# Mutating a minibinder against a peroxiredoxin

The target is a protein from Planctomycetota annotated as a peroxiredoxin, possibly a single domain of it.

Target sequence: MMRTFWTVLAVSFLLLGAYVTHADHPAAADGNKPTLVINLTNGADDLHAVVMGLHFAEHGLADGREVVIFFNVKAPPLARKGLDDSVRFKEMPPVRDMVAGLVKQGAKMVVCPMCAEITGVKEDELAPGIEMIQDRKQIFDHLHADSVVFTY

The binder is a helical miniprotein of 92 residues.

Starting sequence: NVDADRVLDELAQDPDLAVDFAANAYQDFMQLGDDMEEPYAAARQFIEARKSGDPQLMRQAMQRMLDILEERSPERAERLLERDARLLARQQ

Computed backbone of the complex, before any changes:
Amino acid sequence: MMRTFWTVLAVSFLLLGAYVTHADHPAAADGNKPTLVINLTNGADDLHAVVMGLHFAEHGLADGREVVIFFNVKAPPLARKGLDDSVRFKEMPPVRDMVAGLVKQGAKMVVCPMCAEITGVKEDELAPGIEMIQDRKQIFDHLHADSVVFTY
Amino acid sequence: NVDADRVLDELAQDPDLAVDFAANAYQDFMQLGDDMEEPYAAARQFIEARKSGDPQLMRQAMQRMLDILEERSPERAERLLERDARLLARQQ
Repeated sequence: MMRTFWTVLAVSFLLLGAYVTHADHPAAADGNKPTLVINLTNGADDLHAVVMGLHFAEHGLADGREVVIFFNVKAPPLARKGLDDSVRFKEMPPVRDMVAGLVKQGAKMVVCPMCAEITGVKEDELAPGIEMIQDRKQIFDHLHADSVVFTY
Repeated sequence: NVDADRVLDELAQDPDLAVDFAANAYQDFMQLGDDMEEPYAAARQFIEARKSGDPQLMRQAMQRMLDILEERSPERAERLLERDARLLARQQ
């Protein structure tokens, strides 16, 4: 009898706490900064643009924003695991290391599935923390009406 | 006045430039925000053609992409052809 009462009470408190918290405070209305979306469209053919986009993503995270990096058009090959160290712009860190660092800092990394197929990138080739978008709803889940998009 | 037939014929012989064309065409479809059913079908056709290694099939898939893009935005279709015409010229 005591065990059954305790388990029901504990579950009720967890559900009530979470429910009340979500119901009382709409997150967007509390001054949350708009999501920064970095739309990478260039690939290894313009590493300057790529690195500047990754660099701006680092600033977005430092500013306390949600950051989404979208490997689009020619960018999907840059999302591969084991990307060679020579894929870099001048004295900047290798693109592989910049991407891994951004993942560790909490950036959301997503790949356009059609663009990946066009450029020959398979899902099992993606670096850790990078997702192939499984359906178009996942794209829109990250693209809010107030999101700010920078294209590289 | 870029010659679309000549550009697509030459792209079909260069798999890397054919990929450049297809990727940029697909990006244009996404940026226009119109229905993606036909663009998706054309991109699937290109992927199958690329796997086959058949230049004529790649040519057909690229022509289909260009036709869809031209219907939706003649300006984007012209820019795409001019881009690839410049890329072809630099290889000579």

The site on the target includes a helical stretch bearing Met114, Cys115, Glu117, Ile118 and Thr119, and a loop bearing Asn72, Val73 and Lys74. All structures and effects described here come from computation, not from experiment. Each variant is made from, and compared with, the best design so far.

## I47V

Would I47V likely compromise the binder's hold on the target?

Prediction: Unlikely; the hold would probably tighten greatly. The starting design cannot be placed reliably on the target. With valine, one carbon smaller than isoleucine, this position in binder helix 3 rests against target Glu117 and Ile118, which suggests that space here is limited. I47V is kept.

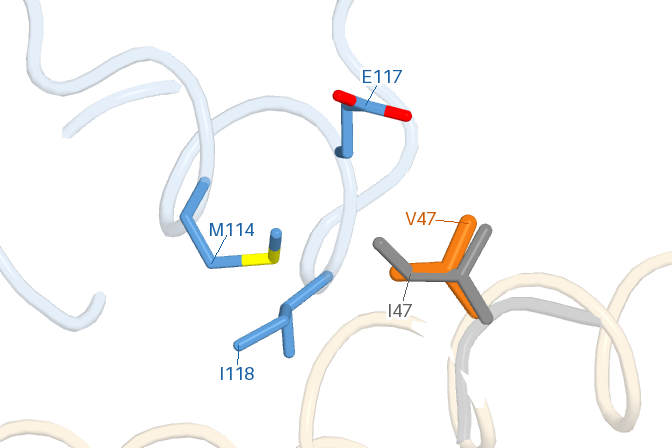
I47V beside target Met114, Glu117 and Ile118, with the old side chain gray, the new one orange and target residues blue. Only one of the repeated predictions is pictured each time, with dashes for its possible hydrogen bonds; the discussion ignores those that don't recur across predictions.

## Y26I, Q27F and V47W

Do Y26I, Q27F and V47W together leave binding intact?

Prediction: No, they are expected to impair it severely. Beforehand, Tyr26 in binder helix 2 lies against target Met114 and Ile118, Gln27 against target Val73, and Val47 against target Glu117 and Ile118. Afterwards, no convincing complex forms. Tryptophan may be too large, but any of the three mutations could be responsible, and all are dropped.

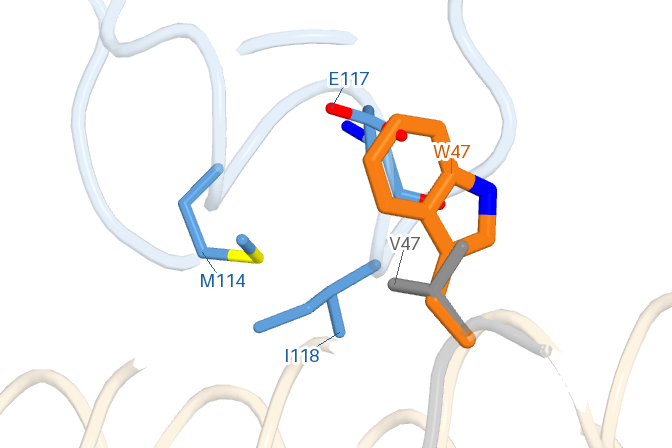
V47W laid onto the earlier design's pose, near target Met114, Glu117 and Ile118.

## R50M

How is the effect of R50M on binding best characterised?

Prediction: Unfavourable; modelled binding suffers. Arg50 in binder helix 3 hydrogen bonds to the backbone of target Glu117 and Ile118. A methionine side chain cannot donate such bonds and finds no lasting contact, which probably explains the loss. Arginine stays.

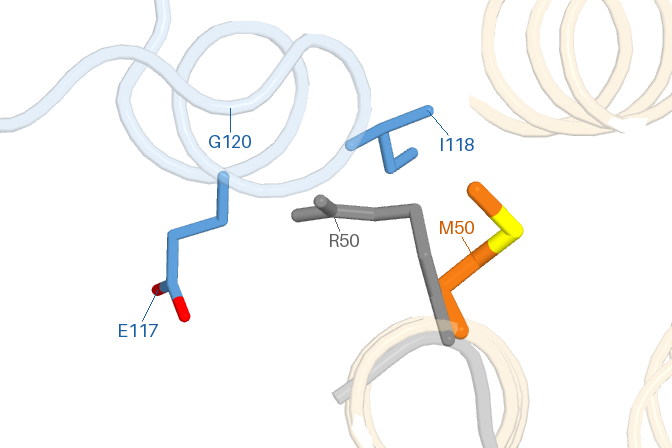
R50M with target Glu117, Ile118 and Gly120.

## F46M

Will the target be bound less tightly after F46M?

Prediction: Yes, probably far less tightly. Phe46 in binder helix 3 only grazes target Ile118, yet with methionine the binder has no dependable placement. So light a contact does not explain the result; the ring may help support the binder's own fold. Phenylalanine stays.

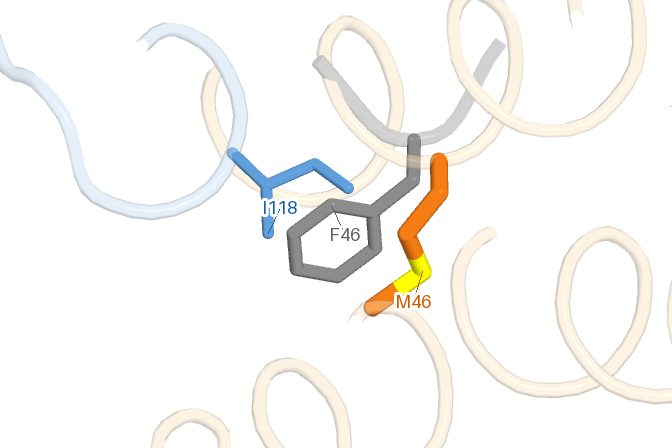
F46M with target Ile118.

## M30Q and D34G

What is the expected affinity change for the variant with M30Q and D34G?

Prediction: An increase. Met30 in binder helix 2 only brushes target Asn72 and Cys115, whereas glutamine, with its polar amide, hydrogen bonds to that asparagine. Binder loop position 34 makes no steady contact before or after.

Elsewhere, binder Ala23 trades target Val73 for Lys74, and binder Asn24 gains a hydrogen bond to the same lysine, while Arg50 loses its bond to target Glu117. The new amide plausibly helps, but its effect cannot be separated from that of D34G. Both are carried forward.

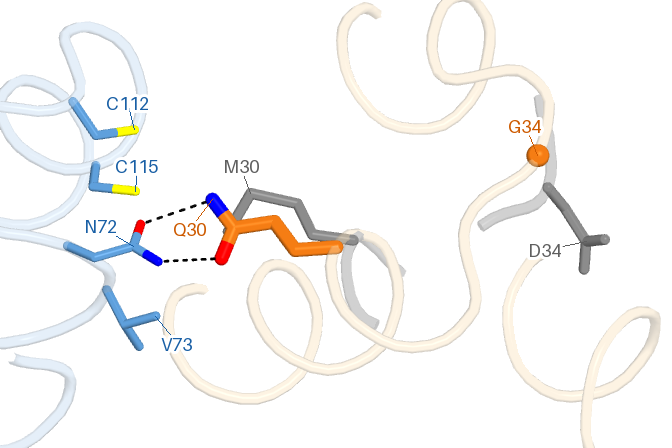
M30Q and D34G with target Asn72, Val73, Cys112 and Cys115.

## Q30F

If Q30F were made, would binding to the target suffer?

Prediction: Yes, computed binding would suffer badly. The hydrogen bond to target Asn72 gives way to a faint touch on target Arg136. The nonpolar ring apparently offers little to replace the amide, so the mutation is discarded.

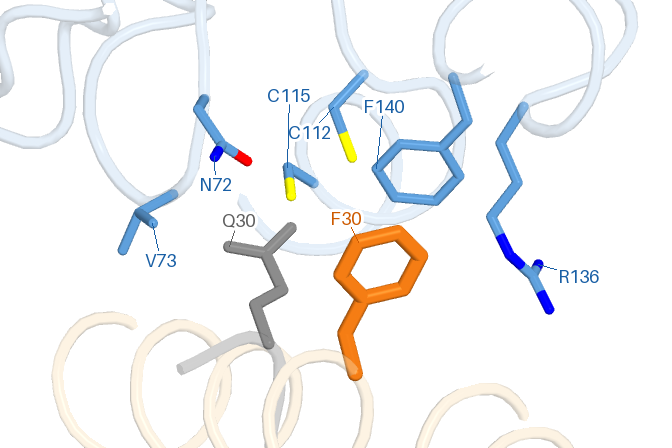
Q30F with target residues including Asn72, Cys115 and Arg136.

## Q30H

Would Q30H likely compromise the binder's hold on the target?

Prediction: Yes, likely by a wide margin. Histidine loses the bond to target Asn72 and finds no stable partner, although binder Arg50 regains its bond to the backbone of target Glu117. Polarity alone seems insufficient: glutamine's reach and flexibility may matter too. Gln30 stays.

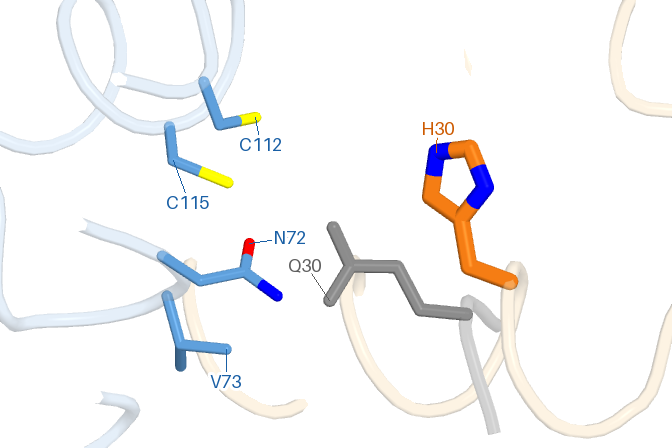
Q30H with target Asn72, Val73, Cys112 and Cys115.

## A43L

Does A43L leave binding intact?

Prediction: No, it is expected to impair binding greatly. Ala43 in binder helix 3 sits against target Met114. Leucine meets target Ile118 instead, the binder shifts, and its Gln30 loses the bond to target Asn72. Alanine probably permits a close approach that the larger side chain obstructs, and it is retained.

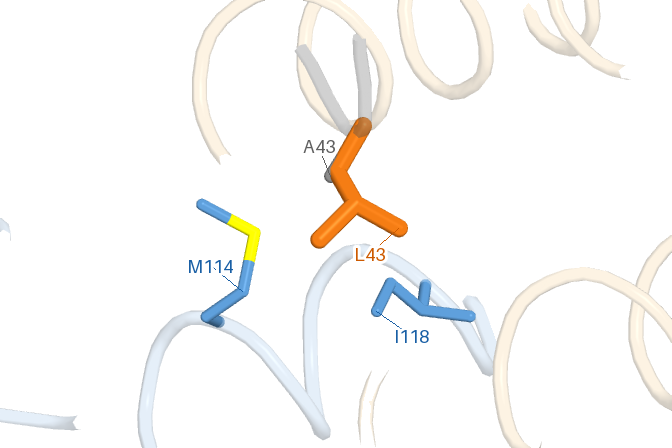
A43L with target Met114 and Ile118, the old binder laid onto the new pose.

## A23W

How is the effect of A23W on binding best described?

Prediction: Strongly unfavourable. Ala23 in binder helix 2 nestles against target Lys74, and with tryptophan the model finds no credible arrangement. There is probably too little room for an indole ring beside this target loop. Alanine stays.

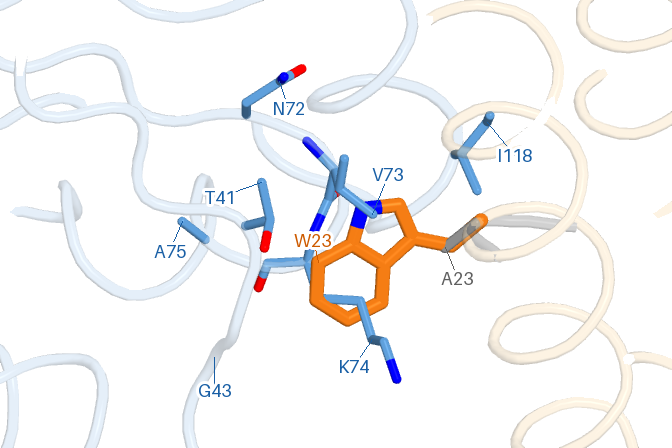
A23W laid onto the earlier design's pose, with target residues including Asn72, Val73 and Lys74.

## V47L

Will the target be bound less tightly after V47L?

Prediction: Yes, probably much less tightly. Binder Val47 fits against target Glu117 and Ile118, but leucine leaves the docking uncertain, as the original isoleucine does. All three are hydrophobic, so even one extra carbon appears hard to accommodate. Valine stays.

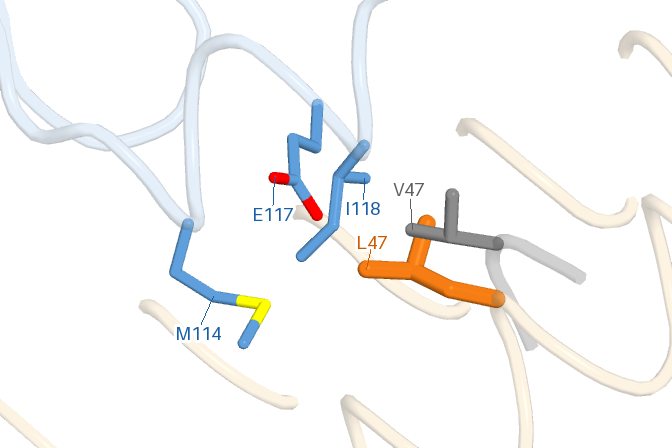
V47L with target Met114, Glu117 and Ile118.

## Y26E

What is the expected affinity change for the Y26E variant?

Prediction: A large decrease. Binder Tyr26 covers target Met114, Cys115 and Ile118, while glutamate merely skims the isoleucine. A charged carboxylate is presumably a poor match for this nonpolar patch.

Binder Ala23 also parts from target Lys74, and binder Arg44 loses a salt bridge to target Glu117. A likely repulsion between binder Asp20 and target Asp45 disappears, evidently without compensating. Tyrosine stays.

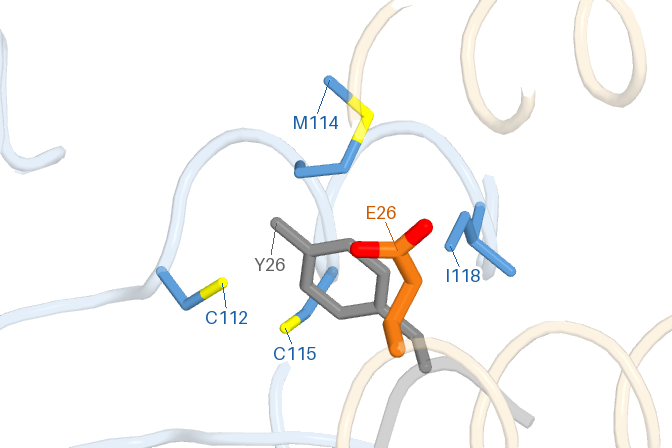
Y26E with target Cys112, Met114, Cys115 and Ile118.

## A23G and A43N

If A23G and A43N were made, would binding suffer?

Prediction: Yes, modelled binding would suffer heavily. Binder Ala23 and Ala43 contact target Lys74 and Met114 respectively, and the variant has no trustworthy position on the target. Glycine removes a methyl group and can loosen a helix, while asparagine brings polar bulk toward a methionine. Either could be at fault, and neither is kept.

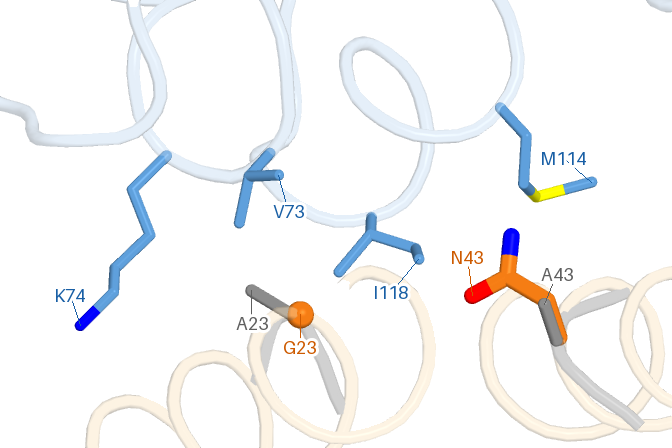
A23G and A43N laid onto the earlier design's pose, with target Val73, Lys74, Met114 and Ile118.

## Q27V and R83M

Would Q27V with R83M likely compromise the binder's hold?

Prediction: Yes, likely to a large degree. Binder Gln27 leans on target Val73, and Arg83 in binder helix 5 lies near the similarly positive target Lys74. Removing that charge might seem helpful, yet the variant cannot be docked with confidence. Valine, shorter and less suited to helices than glutamine, may be the cause, though it is not tested alone. Both mutations are dropped.

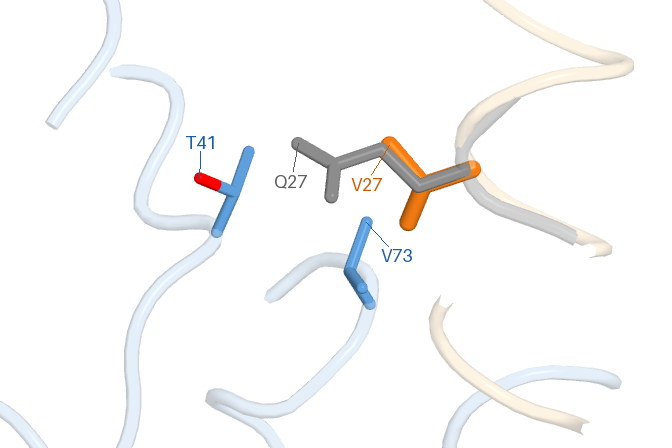
Q27V laid onto the earlier design's pose, with target Thr41 and Val73.

## R6A, M58R and E78R

Do R6A, M58R and E78R together leave binding intact?

Prediction: Yes, and they are expected to improve it. These positions, in binder helices 1, 4 and 5, have no steady target contact before or after. However, binder Phe46 now settles against target Ile118, and Arg50 recovers its bond to the backbone of target Glu117. The benefit seems indirect, and the contacts do not reveal which mutation produces it. All three are kept.

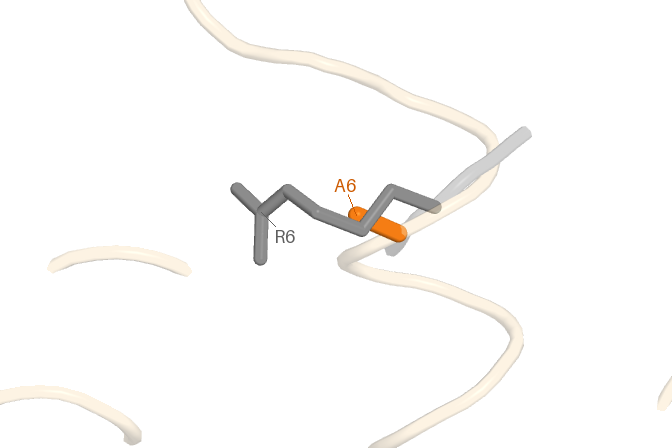
R6A, with no target residue close enough to be drawn.

## A23M, N24D and Y26L

How is the joint effect of A23M, N24D and Y26L best characterised?

Prediction: Very unfavourable; computed binding suffers greatly. Binder Met23 reaches target Val73, Ile118 and Thr119 as well as Lys74, and binder Asp24 replaces a hydrogen bond to that lysine with a salt bridge. But Leu26 only grazes target Val73 and Ile118, giving up tyrosine's broad coverage.

The binder shifts, its Gln27 and Arg50 gaining hydrogen bonds to target Lys74 and the Ile118 backbone respectively. Binder Asp20 leaves target Asp45 but also loses its salt bridge to target Lys74. Losing the ring or crowding position 23 may outweigh the new contacts. The variant is discarded.

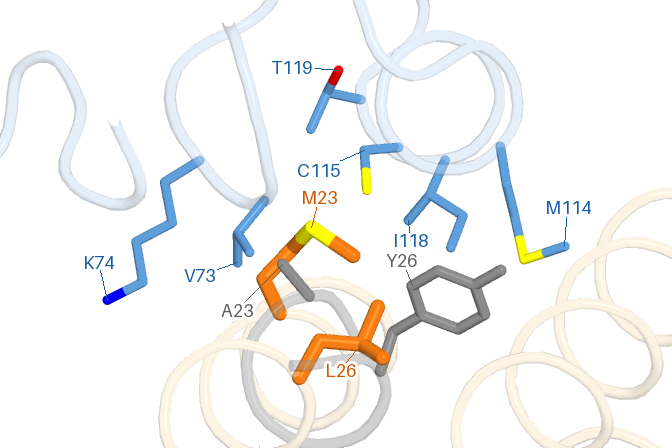
A23M and Y26L with target Val73, Lys74, Met114, Cys115, Ile118 and Thr119.

## What does this target want from a binder?

The best design overall carries R6A, M30Q, D34G, I47V, M58R and E78R. Its interface is confidently modelled, and it is predicted to bind far better than the start.

Final sequence: NVDADAVLDELAQDPDLAVDFAANAYQDFQQLGGDMEEPYAAARQFVEARKSGDPQLRRQAMQRMLDILEERSPERARRLLERDARLLARQQ

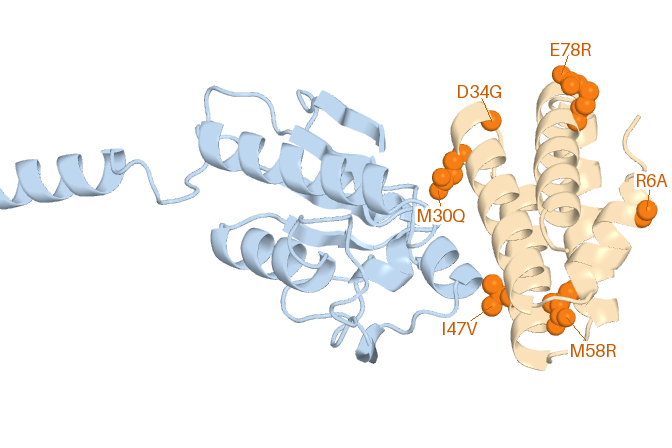
The final complex, target pale blue and binder pale orange, with side chains that differ from the start as orange spheres.

The predictions favour an interface carried by binder helices 2 and 3. Against the target's nonpolar patch around Met114 and Ile118, they favour aromatic rings at binder positions 26 and 46 and small side chains nearby: alanine at 43 and valine at 47. Binder Val19 and Tyr40 extend this packing, though neither is varied.

Along the target loop, they favour binder Ala23 beside Lys74, which also pairs with binder Asp20 and Asn24. Glutamine at 30 supplies a hydrogen bond to target Asn72, and arginine at 50 supplies one to the target backbone. Binder Gln27 rests on target Val73, although it is only changed alongside other residues.

The predictions argue against extra bulk at binder positions 23, 43 and 47, a negative charge at 26, and giving up the hydrogen bonds at 30 and 50.